Side-chain substitutions in a minibinder against a Planctomycetales Hpt domain

The target, an Hpt domain-containing protein from a Planctomycetales bacterium, presents a mostly helical site in which nonpolar side chains lie among acidic and basic ones. A binder must cover the nonpolar surface while leaving each nearby charge either a partner or access to water. The starting design, a 67-residue minibinder, meets this site with its first two helices. All structures and binding effects described here are computed, and none is measured.

Target sequence: MNAKVDWDYAREAVGGSPELLQELVEIFFAEYPKLITGIQTSIESANLTDLRRFAHTLKGSLRYFGKTEAGKLSLALEEMGRDAQLEDAHQVFARLQSEVNALIPELTAFAESQTSDHDA

Starting binder sequence: SDDDDAERRELLIQLLEPLRDFYLRRRRAGDDDEDVEDLYDALRLVAAYARENGYEAAVEVFERLFQ

Backbone model:
Amino acid sequence: MNAKVDWDYAREAVGGSPELLQELVEIFFAEYPKLITGIQTSIESANLTDLRRFAHTLKGSLRYFGKTEAGKLSLALEEMGRDAQLEDAHQVFARLQSEVNALIPELTAFAESQTSDHDA
Amino acid sequence: SDDDDAERRELLIQLLEPLRDFYLRRRRAGDDDEDVEDLYDALRLVAAYARENGYEAAVEVFERLFQ
């Protein structure tokens, strides 16, 4: 409930390797800002193809962290682009931003735990 | 740096096998078709990310892992 990332699931996905799990987290950090921006601009311009594509990519980027609420909202936006149903898109996007932001502290803490012992 | 790029390339390529193994385990375990499809798409995104960063060998590894 309080943890947004399913860390047992993520660890299992990479065969128990914390180094590989850190790489998944780094991929997410590298990709998610442009995906969020892409979704926002696609909604603003009513570009259904781009909305579907960016939302699909964000959903995939989240998948190894478990069945997150951010993933569910990404799927909903992908379906809105597919079905040309943008009436709720801004509301769903605002919730998506909130849920992605809620993941960041957990992902950051994990990434820092992998490097903090080596700062000196 | 060149050293950071080489290490990242190696880690990205090393990711593909355990992610494929995970996908296959969930598929064999009878997970819902939607969950299994999401895992396959996620694996394709990691492979595509590696390719976009100049690691075309990762695409070949991905293709071999699925025959």

Every substitution is in the binder, and each variant is made from, and compared with, the best design so far.

(1) The Phe22Leu, Asp38Asn, Ala42Pro variant is predicted to grip the target far more loosely than the starting design. No reliable pose emerges, so only the original contacts are known. Binder Phe22 rests on target Tyr9, Glu12 and Ala13, binder Asp38 pairs with target Lys59, and binder Ala42 lies against target Arg63 and Tyr64. The variant removes a ring and a charge and puts proline inside helix 2, any of which could be costly.

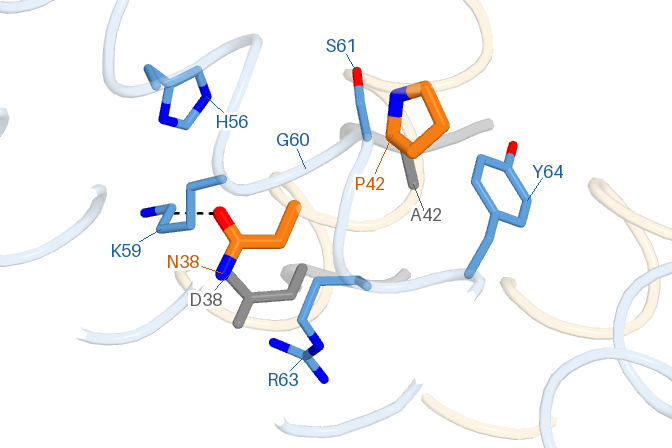
Asp38Asn and Ala42Pro near target Lys59, Arg63 and Tyr64, with old side chains gray, new ones orange and target residues blue. In every panel, a dashed line is a polar contact in that particular model; the text follows the consensus of the predictions, so the two can differ.

(2) In the calculation, Arg8Lys, Phe22Met and Val46Met appear to compromise binding severely, and the binder's placement is uncertain. Lysine keeps the charge that binder Arg8 offers target Glu23, but methionine lacks the flat face of Phe22. The other methionine lengthens binder residue 46, which only grazes target Leu24 and Tyr64 as valine.

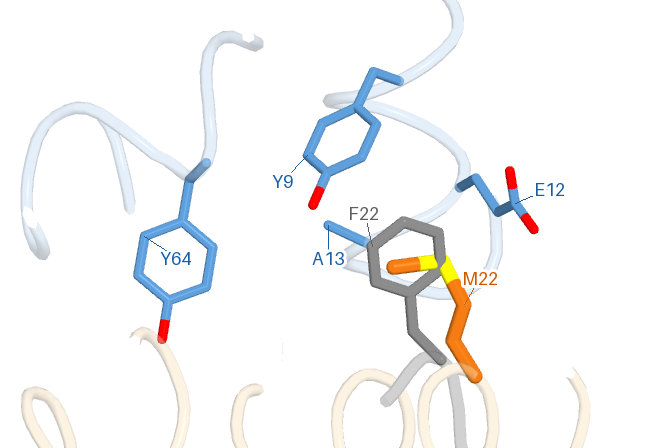
Phe22Met beside target Tyr9, Glu12, Ala13 and Tyr64.

(3) After Arg8Asn, Phe22Arg and Asp35Tyr, modelled binding moves sharply downward, with no dependable pose. The variant gives up the charges behind three salt bridges, from binder Arg8 to target Glu23 and from binder Asp35 to target Arg63 and Lys67. It also puts a charged group where the Phe22 ring packed.

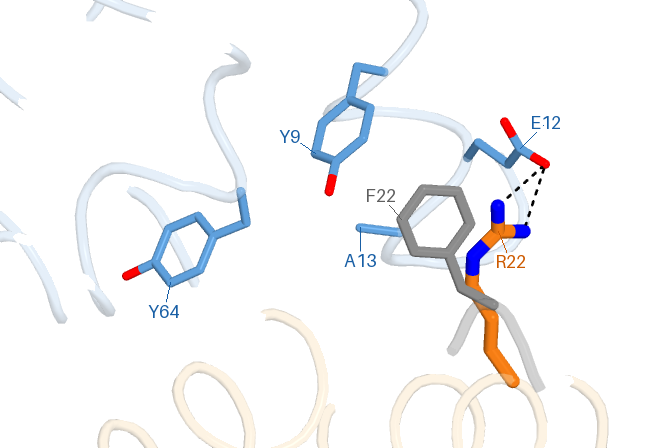
Phe22Arg beside target Tyr9, Glu12, Ala13 and Tyr64.

(4) If the binder acquires Leu19Phe, Asp38Lys and Ala42Leu, the complex is expected to be much less stable. The model settles on no arrangement. Binder Leu19 fits among target Ala13, Leu24 and Tyr64, so enlarging both it and Ala42 may crowd the interface around that tyrosine. Binder Lys38 would also face like charges in target Lys59 and Arg63.

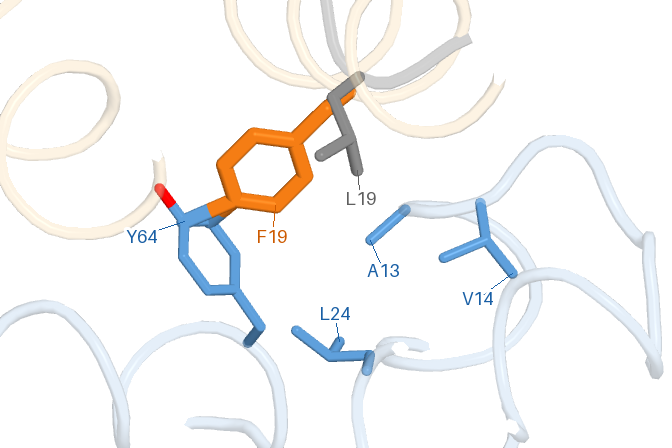
Leu19Phe among target Ala13, Val14, Leu24 and Tyr64.

(5) With Asp41His and Ala42Trp in place, the binder plausibly binds worse, by the model's estimate. Binder His41 packs against target His56, which the aspartate scarcely reached. Binder Trp42 keeps target Tyr64 and trades Arg63 for Ile27 and Ser61, while binder Leu45 leaves target Gly60 and binder Leu12 leaves target Glu23. The large ring may gain its contacts by displacing the binder.

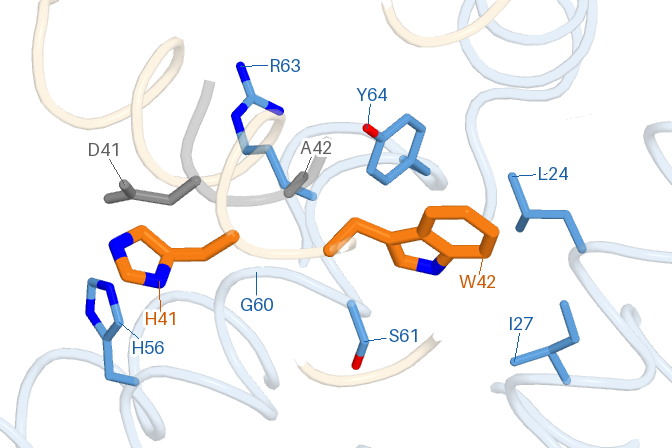
Ala42Trp and Asp41His near target Ile27, His56, Ser61 and Tyr64.

(6) The predicted grip of the Leu19Phe, Phe22Tyr, Leu39Lys variant is far looser, and its pose is unresolved. Tyrosine preserves the ring at binder position 22 but adds a hydroxyl, next to an enlarged residue 19. Lysine replaces the nonpolar contact of binder Leu39 with target Arg63 and Tyr64, and may be repelled by the arginine.

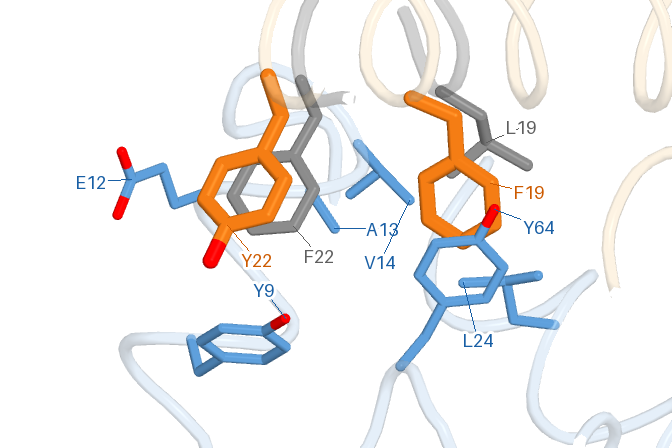
Leu19Phe and Phe22Tyr near target Tyr9, Ala13, Leu24 and Tyr64, with the variant laid onto the earlier design's pose.

(7) Computationally, Leu39Tyr, Leu45Gln and Tyr49Leu appear to weaken binding. Binder Tyr39 gains a hydrogen bond to target Tyr9, but Gln45 loses the leucine's packing on target Thr57 and Gly60, and Leu49 keeps target Ile27 without reaching Glu31. Binder Leu15 and Leu19 both leave target Leu24. The lost packing probably outweighs the polar gains.

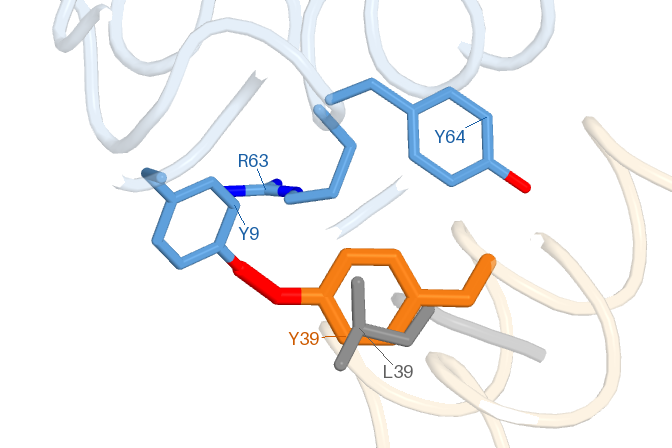
Leu39Tyr beside target Tyr9, Arg63 and Tyr64.

(8) Following Arg8Ala, Leu19Ala and Phe22Tyr, predicted binding falls steeply, and no credible pose remains. Alanine can neither bridge to target Glu23 from binder position 8 nor fill the leucine's space at position 19. Both tyrosine variants at position 22 fare badly, but both also alter Leu19, so the hydroxyl's own effect is unknown.

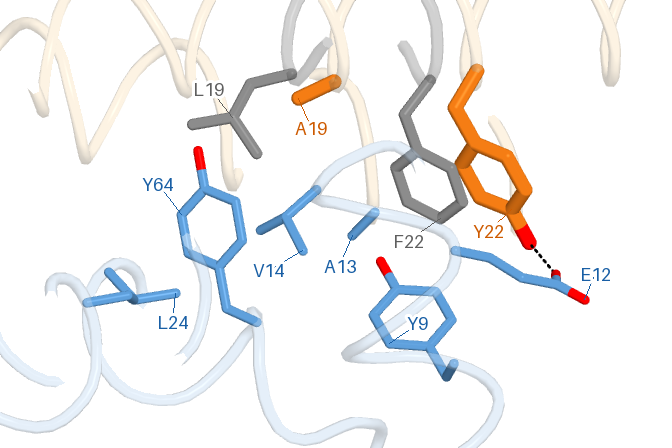
Phe22Tyr and Leu19Ala near target Tyr9, Ala13, Leu24 and Tyr64.

(9) Given Leu15Phe, Asp41His and Leu45Glu, the complex is expected to be less stable. Binder Phe15 keeps target Leu20 and exchanges Leu24 for Glu23 and Ile27, while binder Leu11 and Leu12 lose packing on the target's acidic side chains, suggesting a shift of helix 1. Binder His41 again meets target His56. Binder Glu45, like glutamine before it, only brushes target Thr57.

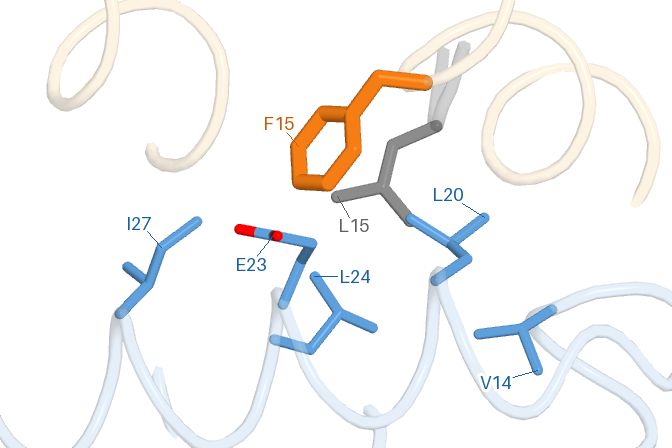
Leu15Phe among target Leu20, Glu23, Leu24 and Ile27.

(10) Carrying Asp38Glu and Ala42Val, the binder is modelled as a much poorer partner for the target. The longer acid pairs with target Arg63 in place of Lys59, and binder Asp35 loses its bridge to target Lys67. Binder Val42 touches target Ser61 and Tyr64 but no longer Arg63. Each change adds little bulk, which suggests that this stretch of helix 2 has little room to spare.

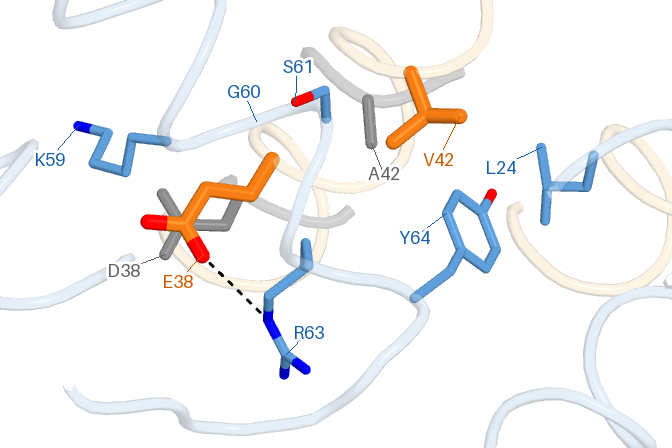
Ala42Val and Asp38Glu near target Lys59, Ser61, Arg63 and Tyr64.

(11) The Leu11Asn, Gln14Met, Pro18Ile variant has a predicted grip about as tight as before. Binder Met14 packs against target Leu20, and Ile18 extends from target Val14 to Gly15 and Leu20. However, binder Asn11 loses target Glu19, and binder Leu19 loses target Leu24. Gains and losses may cancel, and the starting design remains the best design so far.

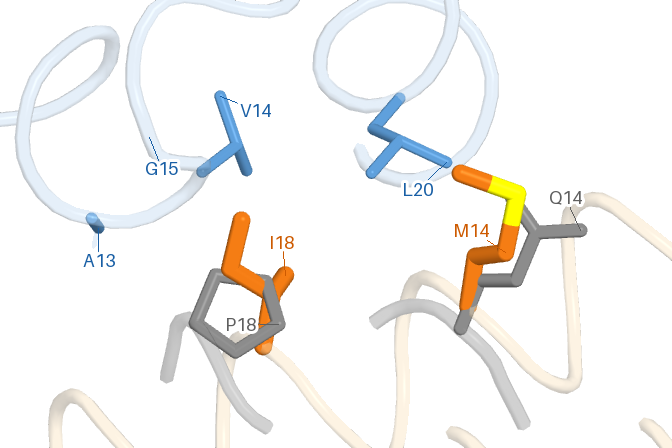
Pro18Ile and Gln14Met near target Val14, Gly15 and Leu20.

(12) In the model, Leu15Val, Phe22Val and Leu43Val appear to impair binding greatly, leaving no trustworthy pose. Shorter side chains would cover less of target Leu20 and Leu24 from position 15, and less of target Tyr9 and Ala13 from position 22. Valine also suits helices poorly. Binder Leu43 contributes a backbone hydrogen bond to target Tyr64, which does not itself require leucine.

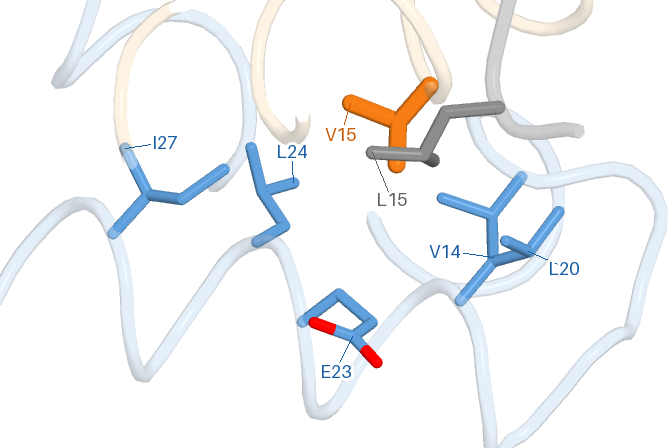
Leu15Val among target Leu20, Glu23, Leu24 and Ile27.

(13) After Pro18Ala, Tyr49Phe and Ala57Lys, computed binding moves upward. Binder Ala18 keeps the contact with target Val14 and may let helix 1 form more regularly than proline does. Binder Phe49 retains target Ile27 and Glu31 and adds Ala30, a nonpolar neighbor suited to the ring. Position 57, in binder helix 3, has no lasting target contact in either form. The credit cannot be divided, and all three substitutions are carried forward.

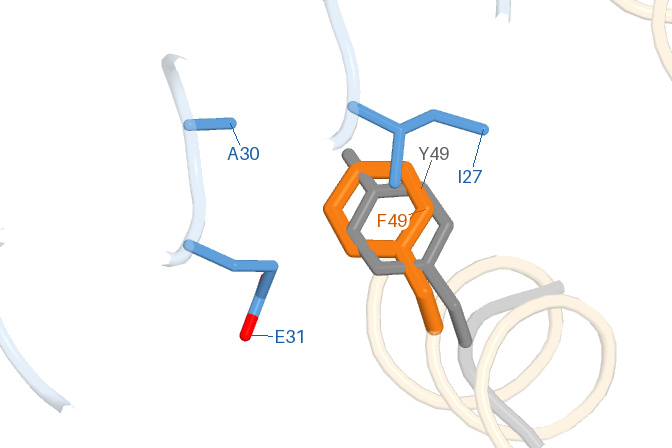
Tyr49Phe against target Ile27, Ala30 and Glu31.

(14) If this design takes on Phe22Leu and Ala42Leu, the predicted complex is far less stable. Binder Leu22 keeps only target Ala13, losing Tyr9 and Glu12, which suggests that the ring's breadth matters. Binder Leu42 reaches target Leu24 and Ser61 but leaves Gly60. Nearby, binder Leu19 loses target Tyr64 and binder Leu39 loses target Arg63, as might follow from crowding.

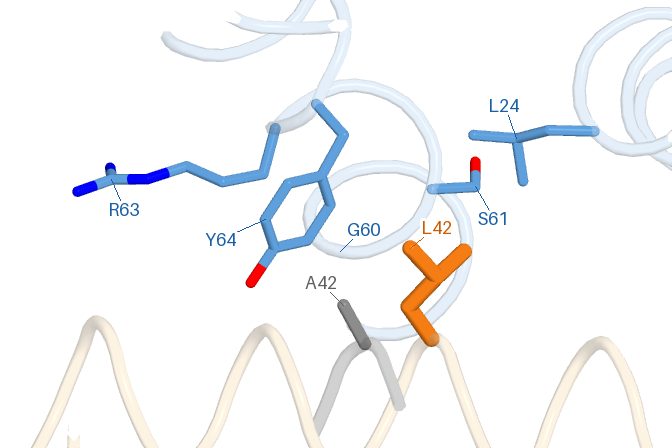
Ala42Leu among target Leu24, Gly60, Ser61 and Tyr64.

(15) With Gln14Arg and Phe49Trp, the binder plausibly binds better, according to the model. Binder Arg14 still packs on target Leu20 and adds a salt bridge to Glu19. Binder Trp49 gives up target Ala30, keeps Ile27 and Glu31, and hydrogen-bonds to the glutamate. Both residues combine a nonpolar body with a polar group, which seems to suit these mixed patches. Although binder Asp35 loses its bridge to target Arg63, the pair enters the best design so far.

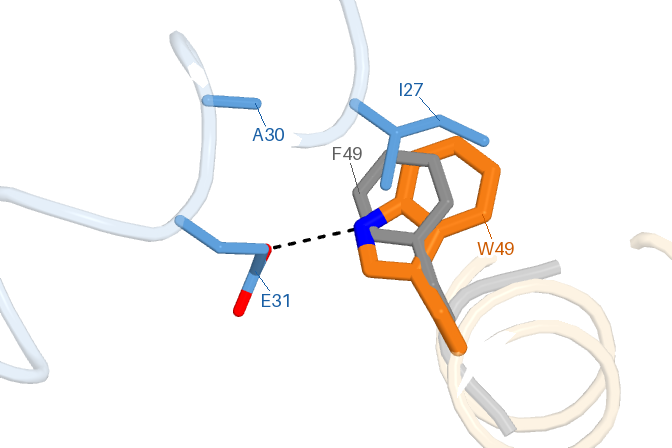
Phe49Trp against target Ile27, Ala30 and Glu31.

(16) The modelled grip of the Leu11Tyr, Arg14Tyr, Leu39Ser variant is much looser. Binder Tyr14 keeps target Leu20 but cannot form the salt bridge to Glu19, and binder Tyr11 loses target Glu23. Binder Ser39 makes a backbone hydrogen bond to target Tyr64 but lacks the leucine's packing there and on Arg63. Regaining the bridge from binder Asp35 to that arginine apparently does not compensate.

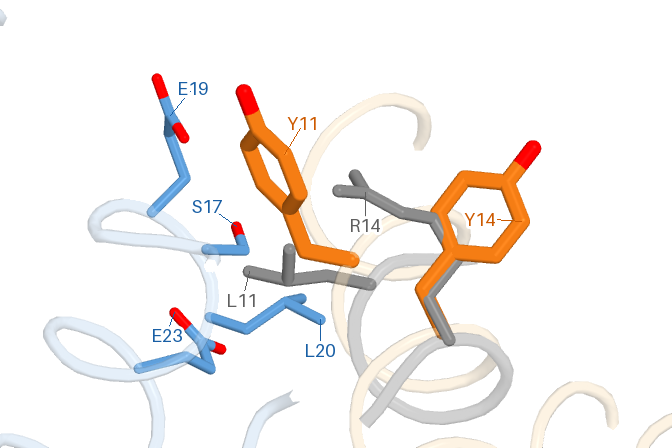
Leu11Tyr and Arg14Tyr near target Glu19, Leu20 and Glu23.

(17) By calculation, Arg8Glu, Leu19Ile and Phe22Ile appear to undermine binding heavily, and no pose is well defined. Binder Glu8 would confront target Glu23 with a like charge where there was a salt bridge. The isoleucines are nonpolar, but their branching near the backbone may not reproduce the fit of Leu19 and Phe22 against target Ala13 and Tyr64.

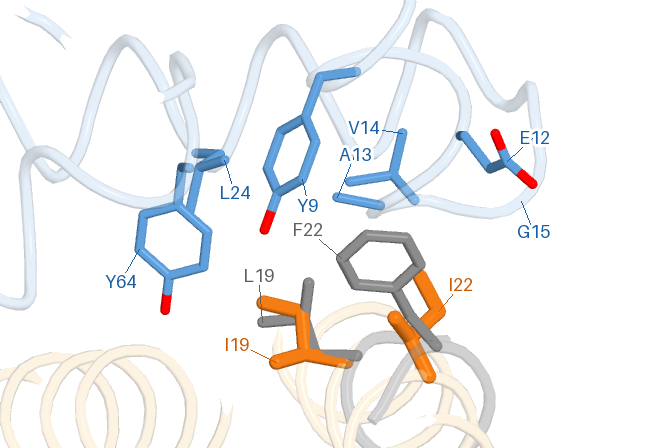
Phe22Ile and Leu19Ile near target Tyr9, Ala13, Leu24 and Tyr64.

(18) Following Ala42Gly, Leu43Ile and Arg44Glu, predicted binding rises. The changed residues do not explain this through their own contacts: Gly42 only skims target Gly60 and Tyr64, Ile43 loses the backbone hydrogen bond to that tyrosine, and position 44 has no persistent target contact. Elsewhere, binder Asp35 regains target Arg63 and binder Asp38 packs against target Lys59, though binder Leu45 leaves target Thr57 and Gly60. Removing a methyl group may let helix 2 settle more favorably, but this is not tested alone. All three substitutions are kept.

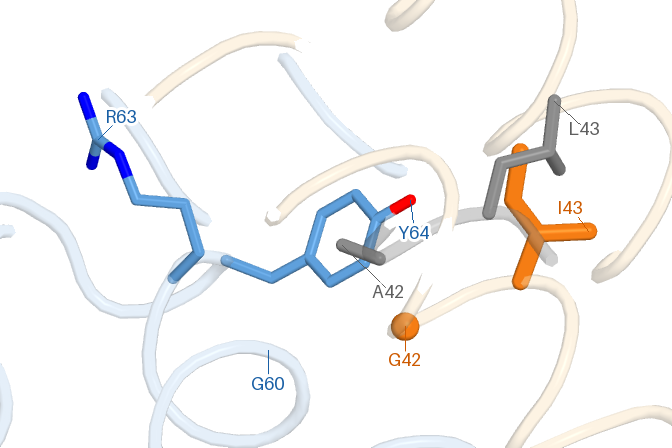
Ala42Gly and Leu43Ile near target Gly60, Arg63 and Tyr64.

(19) Given Leu15Val, Asp35Ser and Leu45Thr, the complex is expected to be less stable. Binder Val15 keeps target Leu20 and Glu23 but falls short of Leu24. Binder Ser35 offers one hydrogen bond to target Lys67 in place of salt bridges to Arg63 and Lys67. Binder Thr45 still touches target Ser61, while binder Val46 leaves target Ile27. Lost charge pairing and thinner packing probably both contribute.

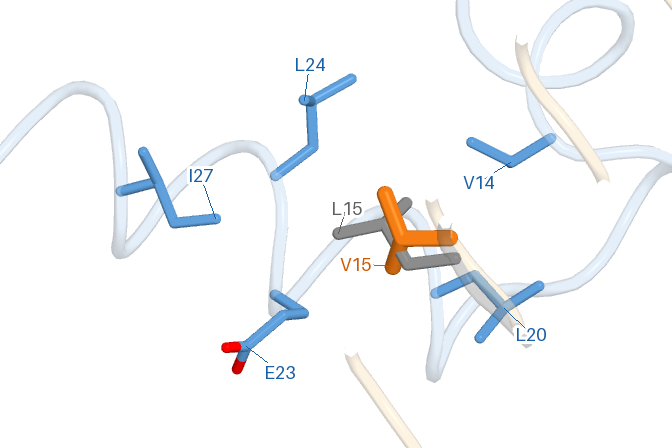
Leu15Val among target Leu20, Glu23, Leu24 and Ile27.

The best design overall is variant 18, which carries Gln14Arg, Pro18Ala, Ala42Gly, Leu43Ile, Arg44Glu, Tyr49Trp and Ala57Lys. It is predicted to bind far better than the starting design, and its interface is modelled with confidence.

Final binder sequence: SDDDDAERRELLIRLLEALRDFYLRRRRAGDDDEDVEDLYDGIELVAAWARENGYEKAVEVFERLFQ

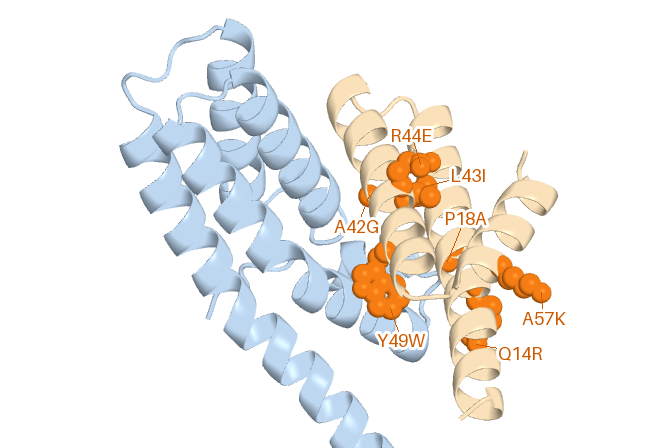
The whole final complex, with the target pale blue, the binder pale orange and side chains that differ from the start as orange spheres.

Because every variant combines substitutions, the preferences at single positions are inferences. The predictions favor a nonpolar core of binder Leu15, Leu19 and Phe22 over target Tyr9, Ala13, Leu20, Leu24 and Tyr64, joined by binder Leu39 on target Arg63 and Tyr64. Every variant that replaces Phe22 or Leu19 is predicted to bind far worse. Binder position 42 appears to need alanine or glycine, position 45 is best left as leucine, and position 49 favors a large ring over target Ile27 and Glu31, with tryptophan in the best design.

Around this core, the predictions favor complementary charges: arginines at binder positions 8 and 14 for target Glu23 and Glu19, and aspartates at 35 and 38 for target Lys59, Arg63 and Lys67. They argue against removing or reversing these charges, resizing the core residues, placing polar side chains at 39 or 45, and introducing bulk or proline at 42, even where a larger side chain makes new contacts.